# Substitutions in a minibinder against a Chromobacterium phage tail protein

The target is a phage tail protein from Chromobacterium.

Target sequence: MNQTVKLTSAITLNGVKTDTMTMREPTVGDQLSARKVAGADDGEYELHMFASVLGCAPSDLHQLTMFDYAELQKAWFRLVSRDESAGGEPR

Starting binder sequence: MSEEELEREYKKAFEGMARELRRMIKKTKSPDLKFKMKMLAAMIRGIEPEDYEREYDEISRSFEKLVREFEEEQQ

A model of the two together, with the target as the first chain:
């Protein structure tokens, strides 16, 4: 499952100006890894979590406006809270 | 009920959920649960009035699930 996030302000990734990011579904492994690196720092935890699921470096996310950062938060929640009946009915 | 009246009732419901999320965020001891609550709060802040009716059931179910997790943590 993926969520595409359209940025209102493009950022640069690997030398390419980008206005669209793709978030993969977060896993338990992503949570454990992000927490291990961040310790008690909630801000570092969020950056590492998003970097992992977006496939970029945590420092790349420093380029985001706070408005666009909120879009990442929404996408994350949609991915972890998706209903079993949504498009892929319970089997 | 008129469309305007229904919109106001949805808005009140979303605002109530956002208020409860802020309260639970301050009290929860689980960083993972806090993160989920912050993300749902962001989702609620972004809902446009034209989407209220369509989004309400999913948001309400997600909210109720987080409330149950919070209550289990407090017990």
């Amino acid at each position: 499952m993926n969520q595409t996030v359209k940025l209102t302000s493009a950022i640069t990734l690997n030398g390419v100006k980008t206005d669209t990011m793709t978030m993969r579904e977060p896993t338990v492994g992503d949570q454990l890894s992000a927490r291990k690196v961040a310790g008690a720092d909630d801000g570092e935890y969020e950056l590492h979590m998003f970097a992992s699921v977006l496939g970029c470096a945590p420092s790349d996310l420093h380029q985001l406006t706070m408005f666009d950062y909120a879009e990442l938060q929404k996408a994350w929640f949609r991915l972890v809270s998706r209903d079993e009946s949504a498009g892929g009915e319970p089997r | 009920m008129s469309e305007e009246e229904l919109e106001r009732e949805y808005k009140k419901a979303f605002e109530g959920m956002a208020r409860e999320l802020r309260r639970m965020i301050k009290k929860t001891k689980s960083p993972d649960l806090k993160f989920k609550m912050k993300m749902l709060a962001a989702m609620i802040r972004g809902i446009e009035p034209e989407d209220y009716e369509r989004e309400y059931d999913e948001i309400s179910r997600s909210f109720e699930k987080l409330v149950r997790e919070f209550e289990e943590e407090q017990q």

All structures and binding effects here are computed, not measured.

## The middle of helix 2

What is the verdict on p.Lys38Arg with p.Met39Gln: tighter, looser or the same binding?

Prediction: Looser. In the parent, the best design so far, helix 2 pairs Lys38 with target Glu46 and rests Met39 against target Gln73, Trp76 and Phe77. The variant cannot be placed reliably. Arginine keeps the charge, so polar glutamine among aromatic rings is the likelier culprit.

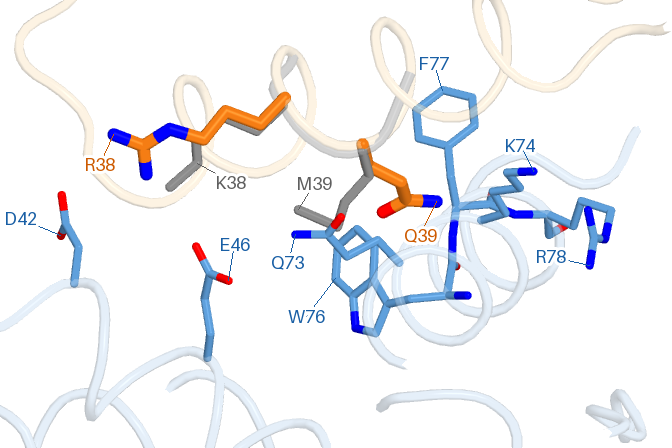
Substitutions p.Lys38Arg and p.Met39Gln overlaid on the parent's pose near target Glu46, Trp76 and Phe77, with old side chains gray, new ones orange and target residues blue. Each close-up shows one of several predicted models, with close polar atoms joined by dashes; some don't hold up in repeat predictions, and the text doesn't count them.

Is p.Ala42Tyr with p.Gly46Asp deleterious to binding?

Prediction: Yes, deleterious. The binder's Ala42 lies against target Gln73, while its Gly46 grazes target Lys74. No dependable binding mode emerges for the variant; larger side chains may crowd this close approach.

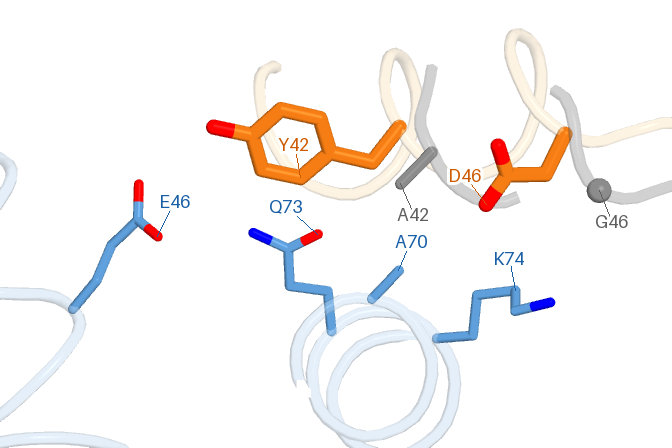
Substitutions p.Ala42Tyr and p.Gly46Asp beside target Gln73 and Lys74.

True or false: p.Met39Thr alone costs the binder some binding.

Prediction: True, binding is lost. The variant's placement is uncertain. Short, branched threonine probably cannot follow methionine's flexible, nonpolar reach to target Trp76 and Phe77, and it is less suited to a helix.

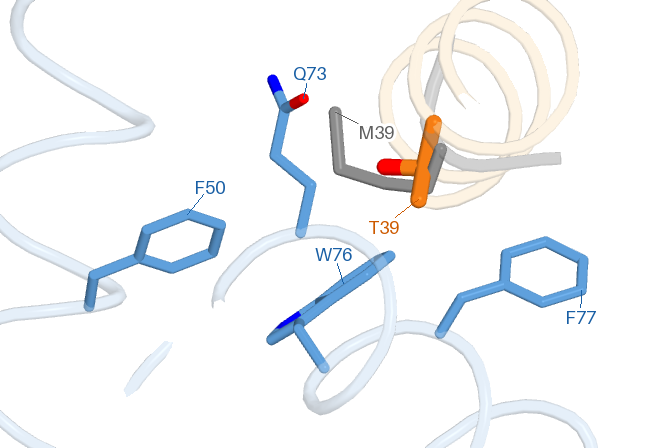
Substitution p.Met39Thr near target Gln73, Trp76 and Phe77.

## Helix 2 and its surroundings

If p.Pro31Ile were the only difference from the parent, would binding stay the same?

Prediction: No, it would increase greatly. Near the start of helix 2, Pro31 only brushes target Arg35, whereas Ile31 nestles against target Arg35, Ala40 and Tyr45. Binder Asp32 also gains a salt bridge to Arg35, and binder Met39 reaches target Phe50. The larger hydrophobic side chain seems to fill spare room and settle the helix. This variant becomes the parent.

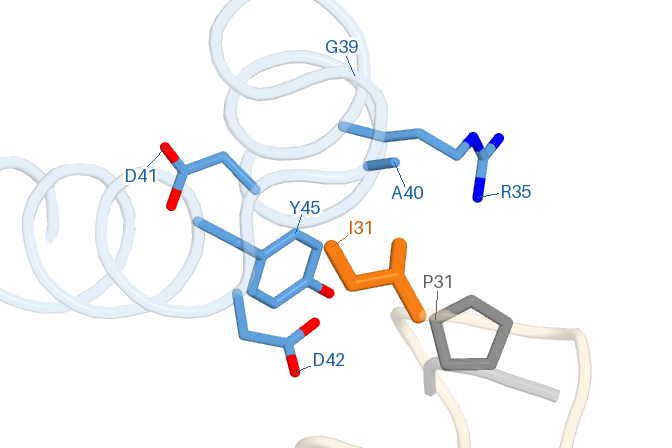
Substitution p.Pro31Ile among target Arg35, Ala40 and Tyr45.

Does p.Lys34Tyr with p.Phe35Val leave affinity intact?

Prediction: No, affinity drops sharply. The parent's Lys34 forms a salt bridge with target Asp42, and its Phe35 sits among target Tyr45, Glu46, Met49, Phe50 and Trp76. The variant finds no convincing fit. Losing the charge or underfilling that largely hydrophobic pocket could each explain it.

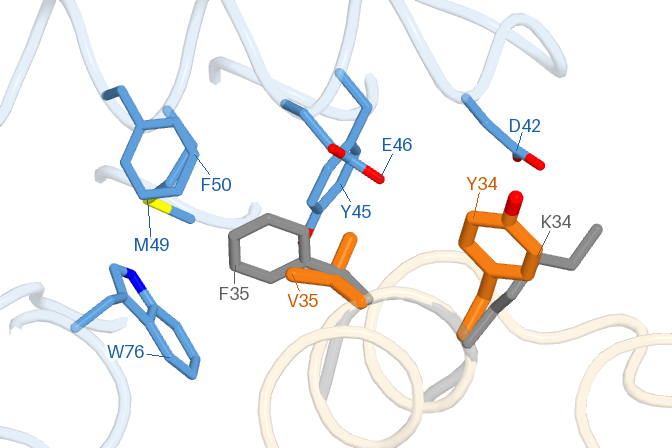
Substitutions p.Lys34Tyr and p.Phe35Val on the parent's pose, near target Asp42, Tyr45 and Trp76.

Could p.Lys38Tyr with p.Met39Thr cost the binder some of its grip?

Prediction: Yes, the grip loosens greatly, and the modelled complex is unreliable. Tyrosine cannot reproduce Lys38's salt bridges to target Asp42 and Glu46. Threonine, already unfavorable alone, presumably compounds this by shortening the reach toward target Phe50 and Trp76.

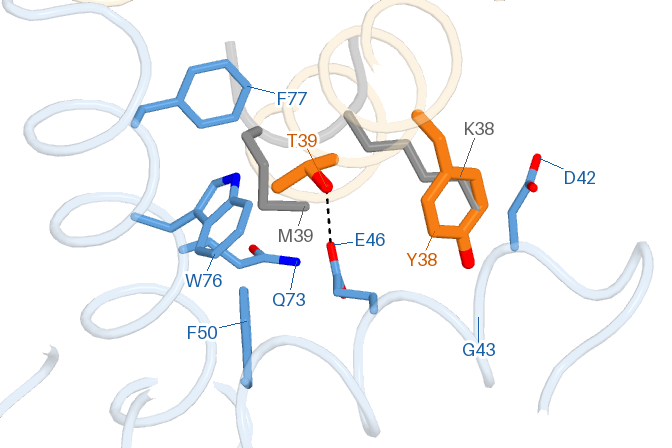
Substitutions p.Lys38Tyr and p.Met39Thr near target Asp42, Glu46, Phe50 and Trp76.

## Where helices 2 and 3 meet the target

Is binding tighter, looser or the same with p.Asp32Gly and p.Ser62Pro?

Prediction: Much looser. Binder Asp32 pairs with target Arg35 and hydrogen-bonds to target Tyr45, while Ser62, on helix 3, touches target Phe77. The variant has no clear docking position. Glycine removes the carboxylate and proline tends to break helices, so either could be responsible.

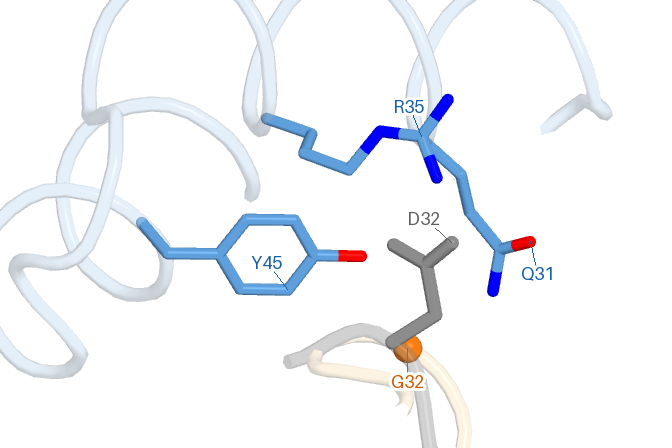
Substitution p.Asp32Gly near target Gln31, Arg35 and Tyr45.

Does p.Leu40Val with p.Glu55Arg harm binding?

Prediction: Yes, severely. In the parent, Leu40 on helix 2 leans on target Phe77, and Glu55 on helix 3 forms a salt bridge with target Arg78. The variant cannot be positioned with confidence. Valine may fall short of the ring, and arginine may repel Arg78.

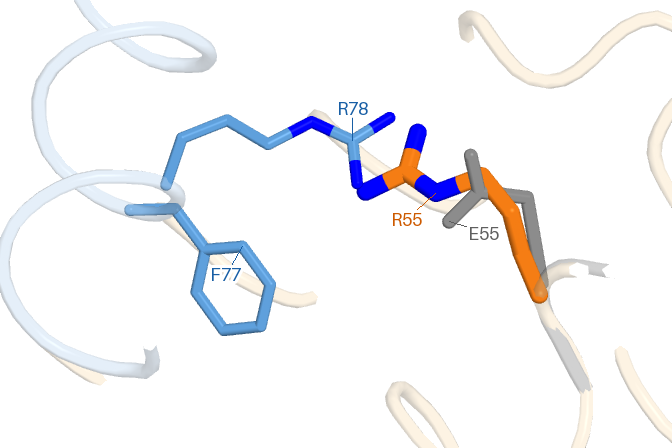
Substitution p.Glu55Arg on the parent's pose, near target Phe77 and Arg78.

True or false: p.Glu58Tyr with p.Ser62Asn weakens binding.

Prediction: False; binding improves. On helix 3, Glu58 offers a hydrogen bond to target Ser81. Tyr58 bonds to that residue's backbone and lies against target Phe77, Arg78, Ser81 and Asp83. Asn62 keeps serine's contact with Phe77 and adds a hydrogen bond to Ser81. Either substitution may supply the gain, and both are carried forward.

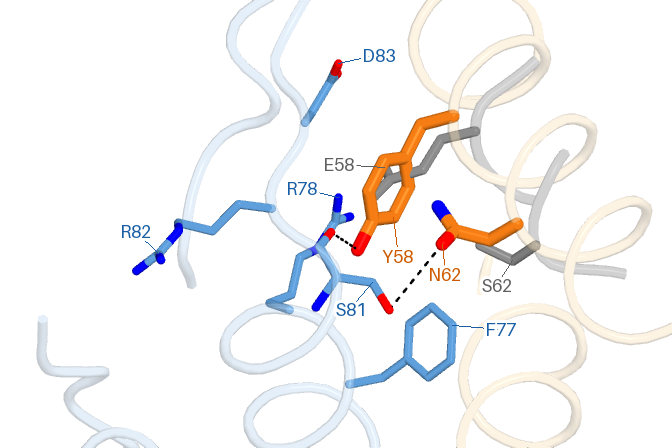
Substitutions p.Glu58Tyr and p.Ser62Asn near target Phe77, Arg78, Ser81 and Asp83.

## Across the three helices

With p.Tyr10Gln as the only change, would binding stay the same?

Prediction: Yes, about the same. Neither side chain at this helix 1 position makes lasting contact with the target, which probably explains the tolerance. The parent keeps Tyr10.

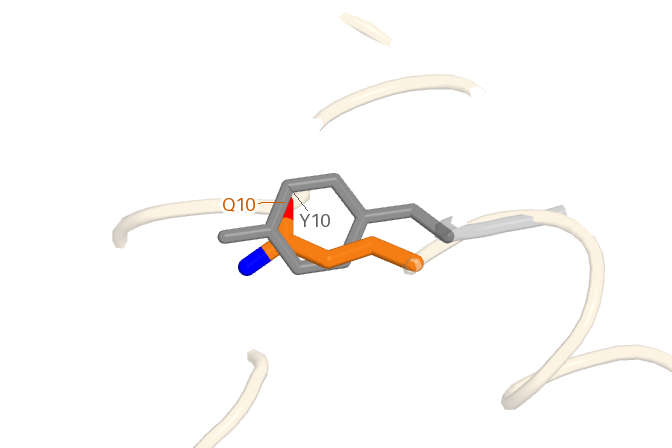
Substitution p.Tyr10Gln, with no target residue close enough to show.

Does affinity survive p.Phe35Val with p.Tyr58His?

Prediction: No, it falls steeply, and the binding mode becomes uncertain. Binder Phe35 normally fills the pocket by target Tyr45 and Trp76, while Tyr58 covers the surface around target Ser81. Both variants containing Val35 fare badly, suggesting the pocket needs bulk, though neither tests it alone.

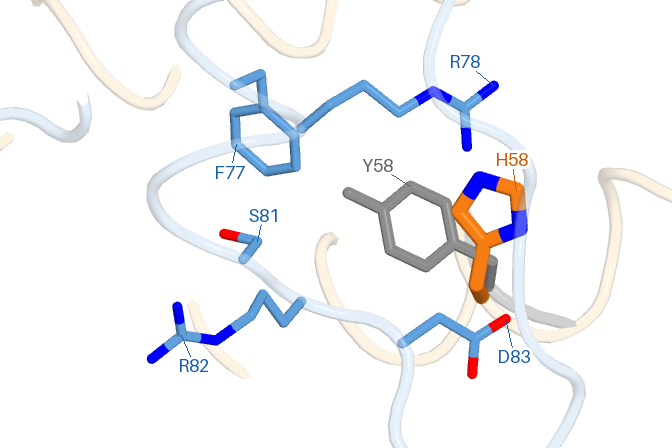
Substitution p.Tyr58His on the parent's pose, near target Phe77, Ser81 and Asp83.

Could p.Leu40Lys with p.Glu55Leu loosen the binder's hold?

Prediction: Yes, considerably, with no trustworthy arrangement of the complex. Lysine puts a charge where Leu40 meets target Phe77, and leucine removes Glu55's pairing with target Arg78. The two effects cannot be separated here.

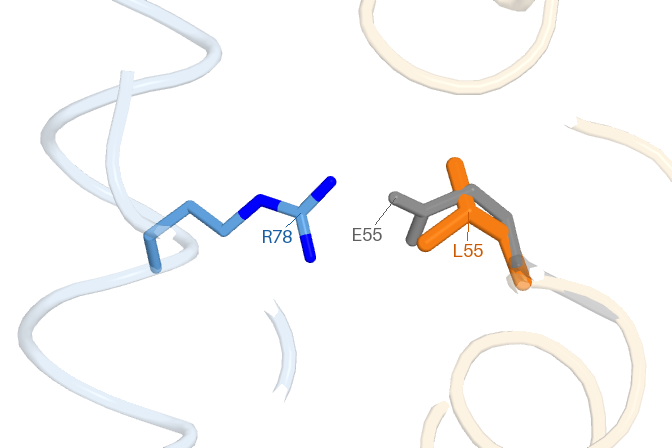
Substitution p.Glu55Leu on the parent's pose, beside target Arg78.

What is the verdict on p.Tyr58Asn: tighter, looser or the same?

Prediction: About the same. Binder Asn58 gives up tyrosine's broad packing but still hydrogen-bonds to target Ser81. The ring therefore appears dispensable, hinting that polar contacts here or through Asn62 matter more. The parent retains Tyr58.

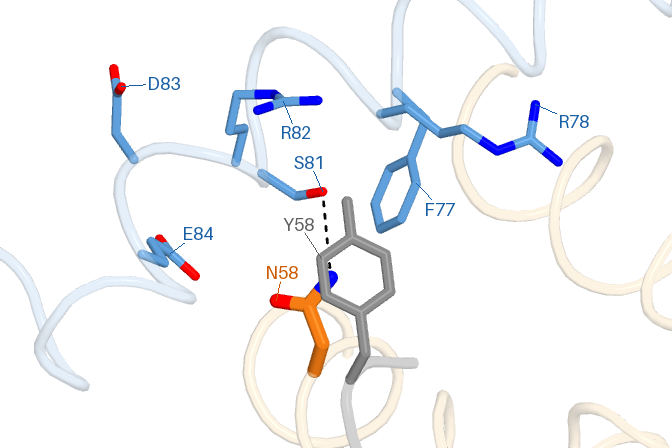
Substitution p.Tyr58Asn near target Phe77, Ser81 and Asp83.

## Around the target's Arg35 and Asp42

Is p.Lys38Phe deleterious to binding?

Prediction: Yes, strongly. Binder Lys38 bridges to target Asp42 and Glu46, and with phenylalanine there the complex has no well-supported geometry. Together with the tyrosine variant, this suggests that the acidic patch favors a positive charge over an aromatic ring.

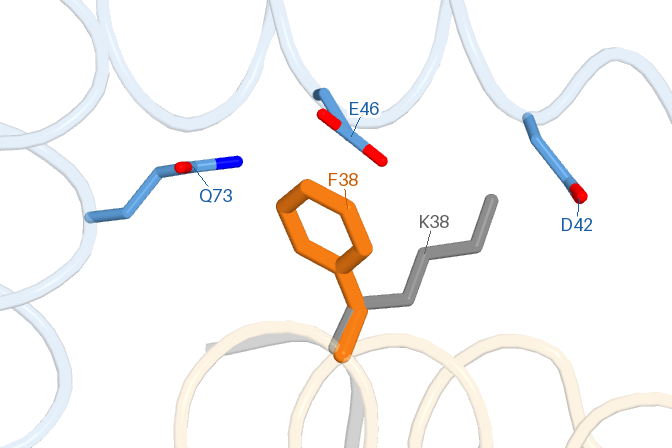
Substitution p.Lys38Phe on the parent's pose, near target Asp42 and Glu46.

True or false: p.Ile31Gly costs the binder some binding.

Prediction: True, and the loss is large. Gly31 only skims target Arg35, giving up isoleucine's contacts with target Ala40 and Tyr45. Binder Lys38 also loses its salt bridge to target Asp42. As the proline comparison suggested, hydrophobic bulk here seems to steady the wider interface.

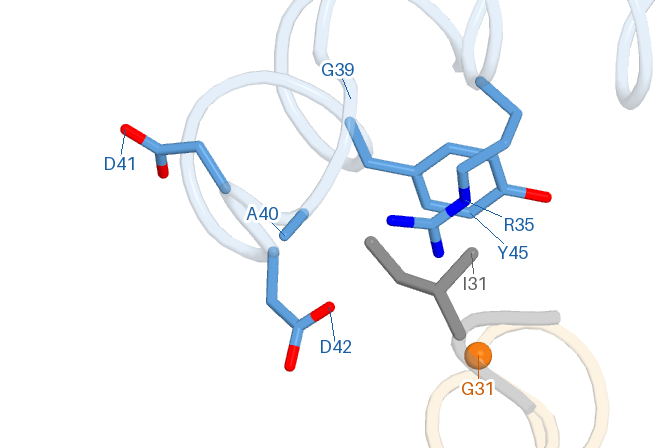
Substitution p.Ile31Gly near target Arg35, Ala40 and Tyr45.

## Charged side chains along the interface

Would binding stay the same with p.Glu55Asp alone?

Prediction: Yes, roughly the same. The shorter Asp55 loses the salt bridge to target Arg78 and has no persistent target contact, so that bridge appears optional. The earlier paired losses may instead reflect replacing binder Leu40, or removing the negative charge at 55. Glu55 stays in the parent.

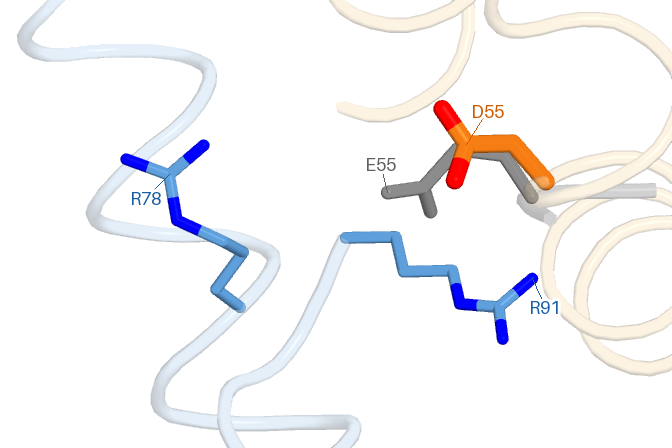
Substitution p.Glu55Asp near target Arg78 and Arg91.

Does p.Lys36Glu with p.Asn62Asp leave affinity intact?

Prediction: No, affinity drops a great deal. On helix 2, Lys36 lies along target Trp76 and Phe77, whereas Glu36 only grazes target Gln31 and Trp76. Binder Asp62 preserves asparagine's contacts with target Phe77 and Ser81. That points toward position 36, since aromatic faces suit lysine's long, cationic side chain, although the added charge at 62 may also matter.

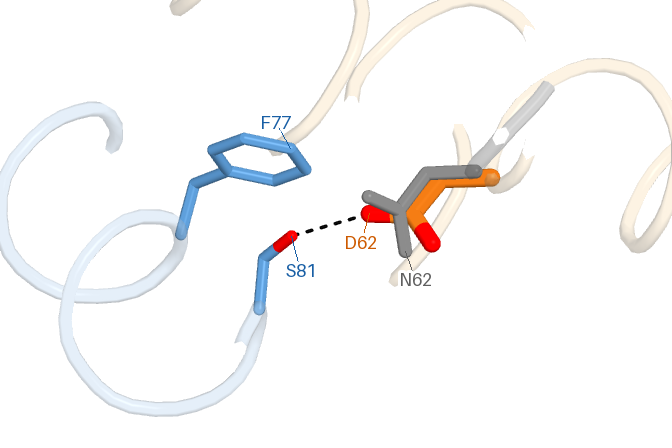
Substitution p.Asn62Asp beside target Phe77 and Ser81.

Could p.Lys34Arg with p.Lys38Arg cost the binder some grip?

Prediction: No, the grip tightens. Both helix 2 arginines keep the lysines' salt bridges to target Asp42, though position 38 loses its bridge to target Glu46. Binder Ile31 gains contact with Asp42, and binder Met39 with target Glu46 and Phe50. Closer seating of the helix may explain the gain, which cannot be assigned to either arginine. This also supports glutamine as the problem in the first variant. Both substitutions are kept.

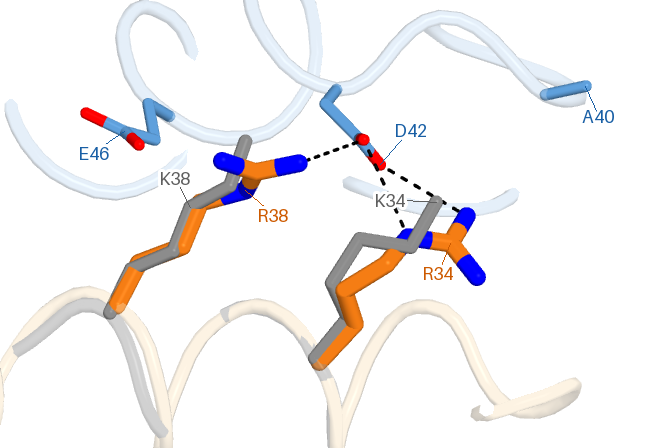
Substitutions p.Lys34Arg and p.Lys38Arg near target Ala40, Asp42 and Glu46.

## What this target wants

The best design combines p.Pro31Ile, p.Lys34Arg, p.Lys38Arg, p.Glu58Tyr and p.Ser62Asn. It is predicted to bind far better than the starting binder, with a confidently modelled interface.

Final binder sequence: MSEEELEREYKKAFEGMARELRRMIKKTKSIDLRFKMRMLAAMIRGIEPEDYEREYDYISRNFEKLVREFEEEQQ

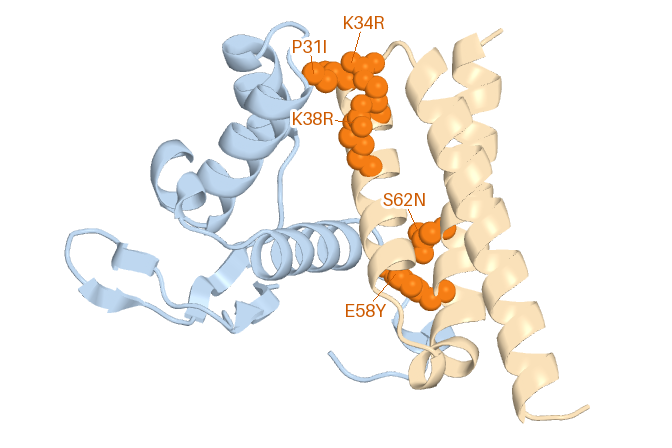
The final complex, with the target pale blue, the binder pale orange and side chains that differ from the start as orange spheres.

The predictions favor a hydrophobic face on the binder's helix 2: isoleucine at 31 against target Ala40 and Tyr45, and methionine at 39 against target Trp76 and Phe77. Paired substitutions also suggest keeping Phe35 in its pocket, Leu40 against target Phe77, and small residues at 42 and 46.

Around that face, they favor positive side chains at binder positions 34 and 38, best as a pair of arginines facing target Asp42. Less directly, they support Asp32 opposite target Arg35, and Lys36 along target Trp76 and Phe77. On helix 3, they favor hydrogen bonds to target Ser81, from tyrosine or asparagine at 58 together with Asn62, while either acidic residue serves at 55.

The clearest binder changes to avoid, by these predictions, are glycine at 31, an aromatic ring at 38 and a shorter, polar side chain at 39.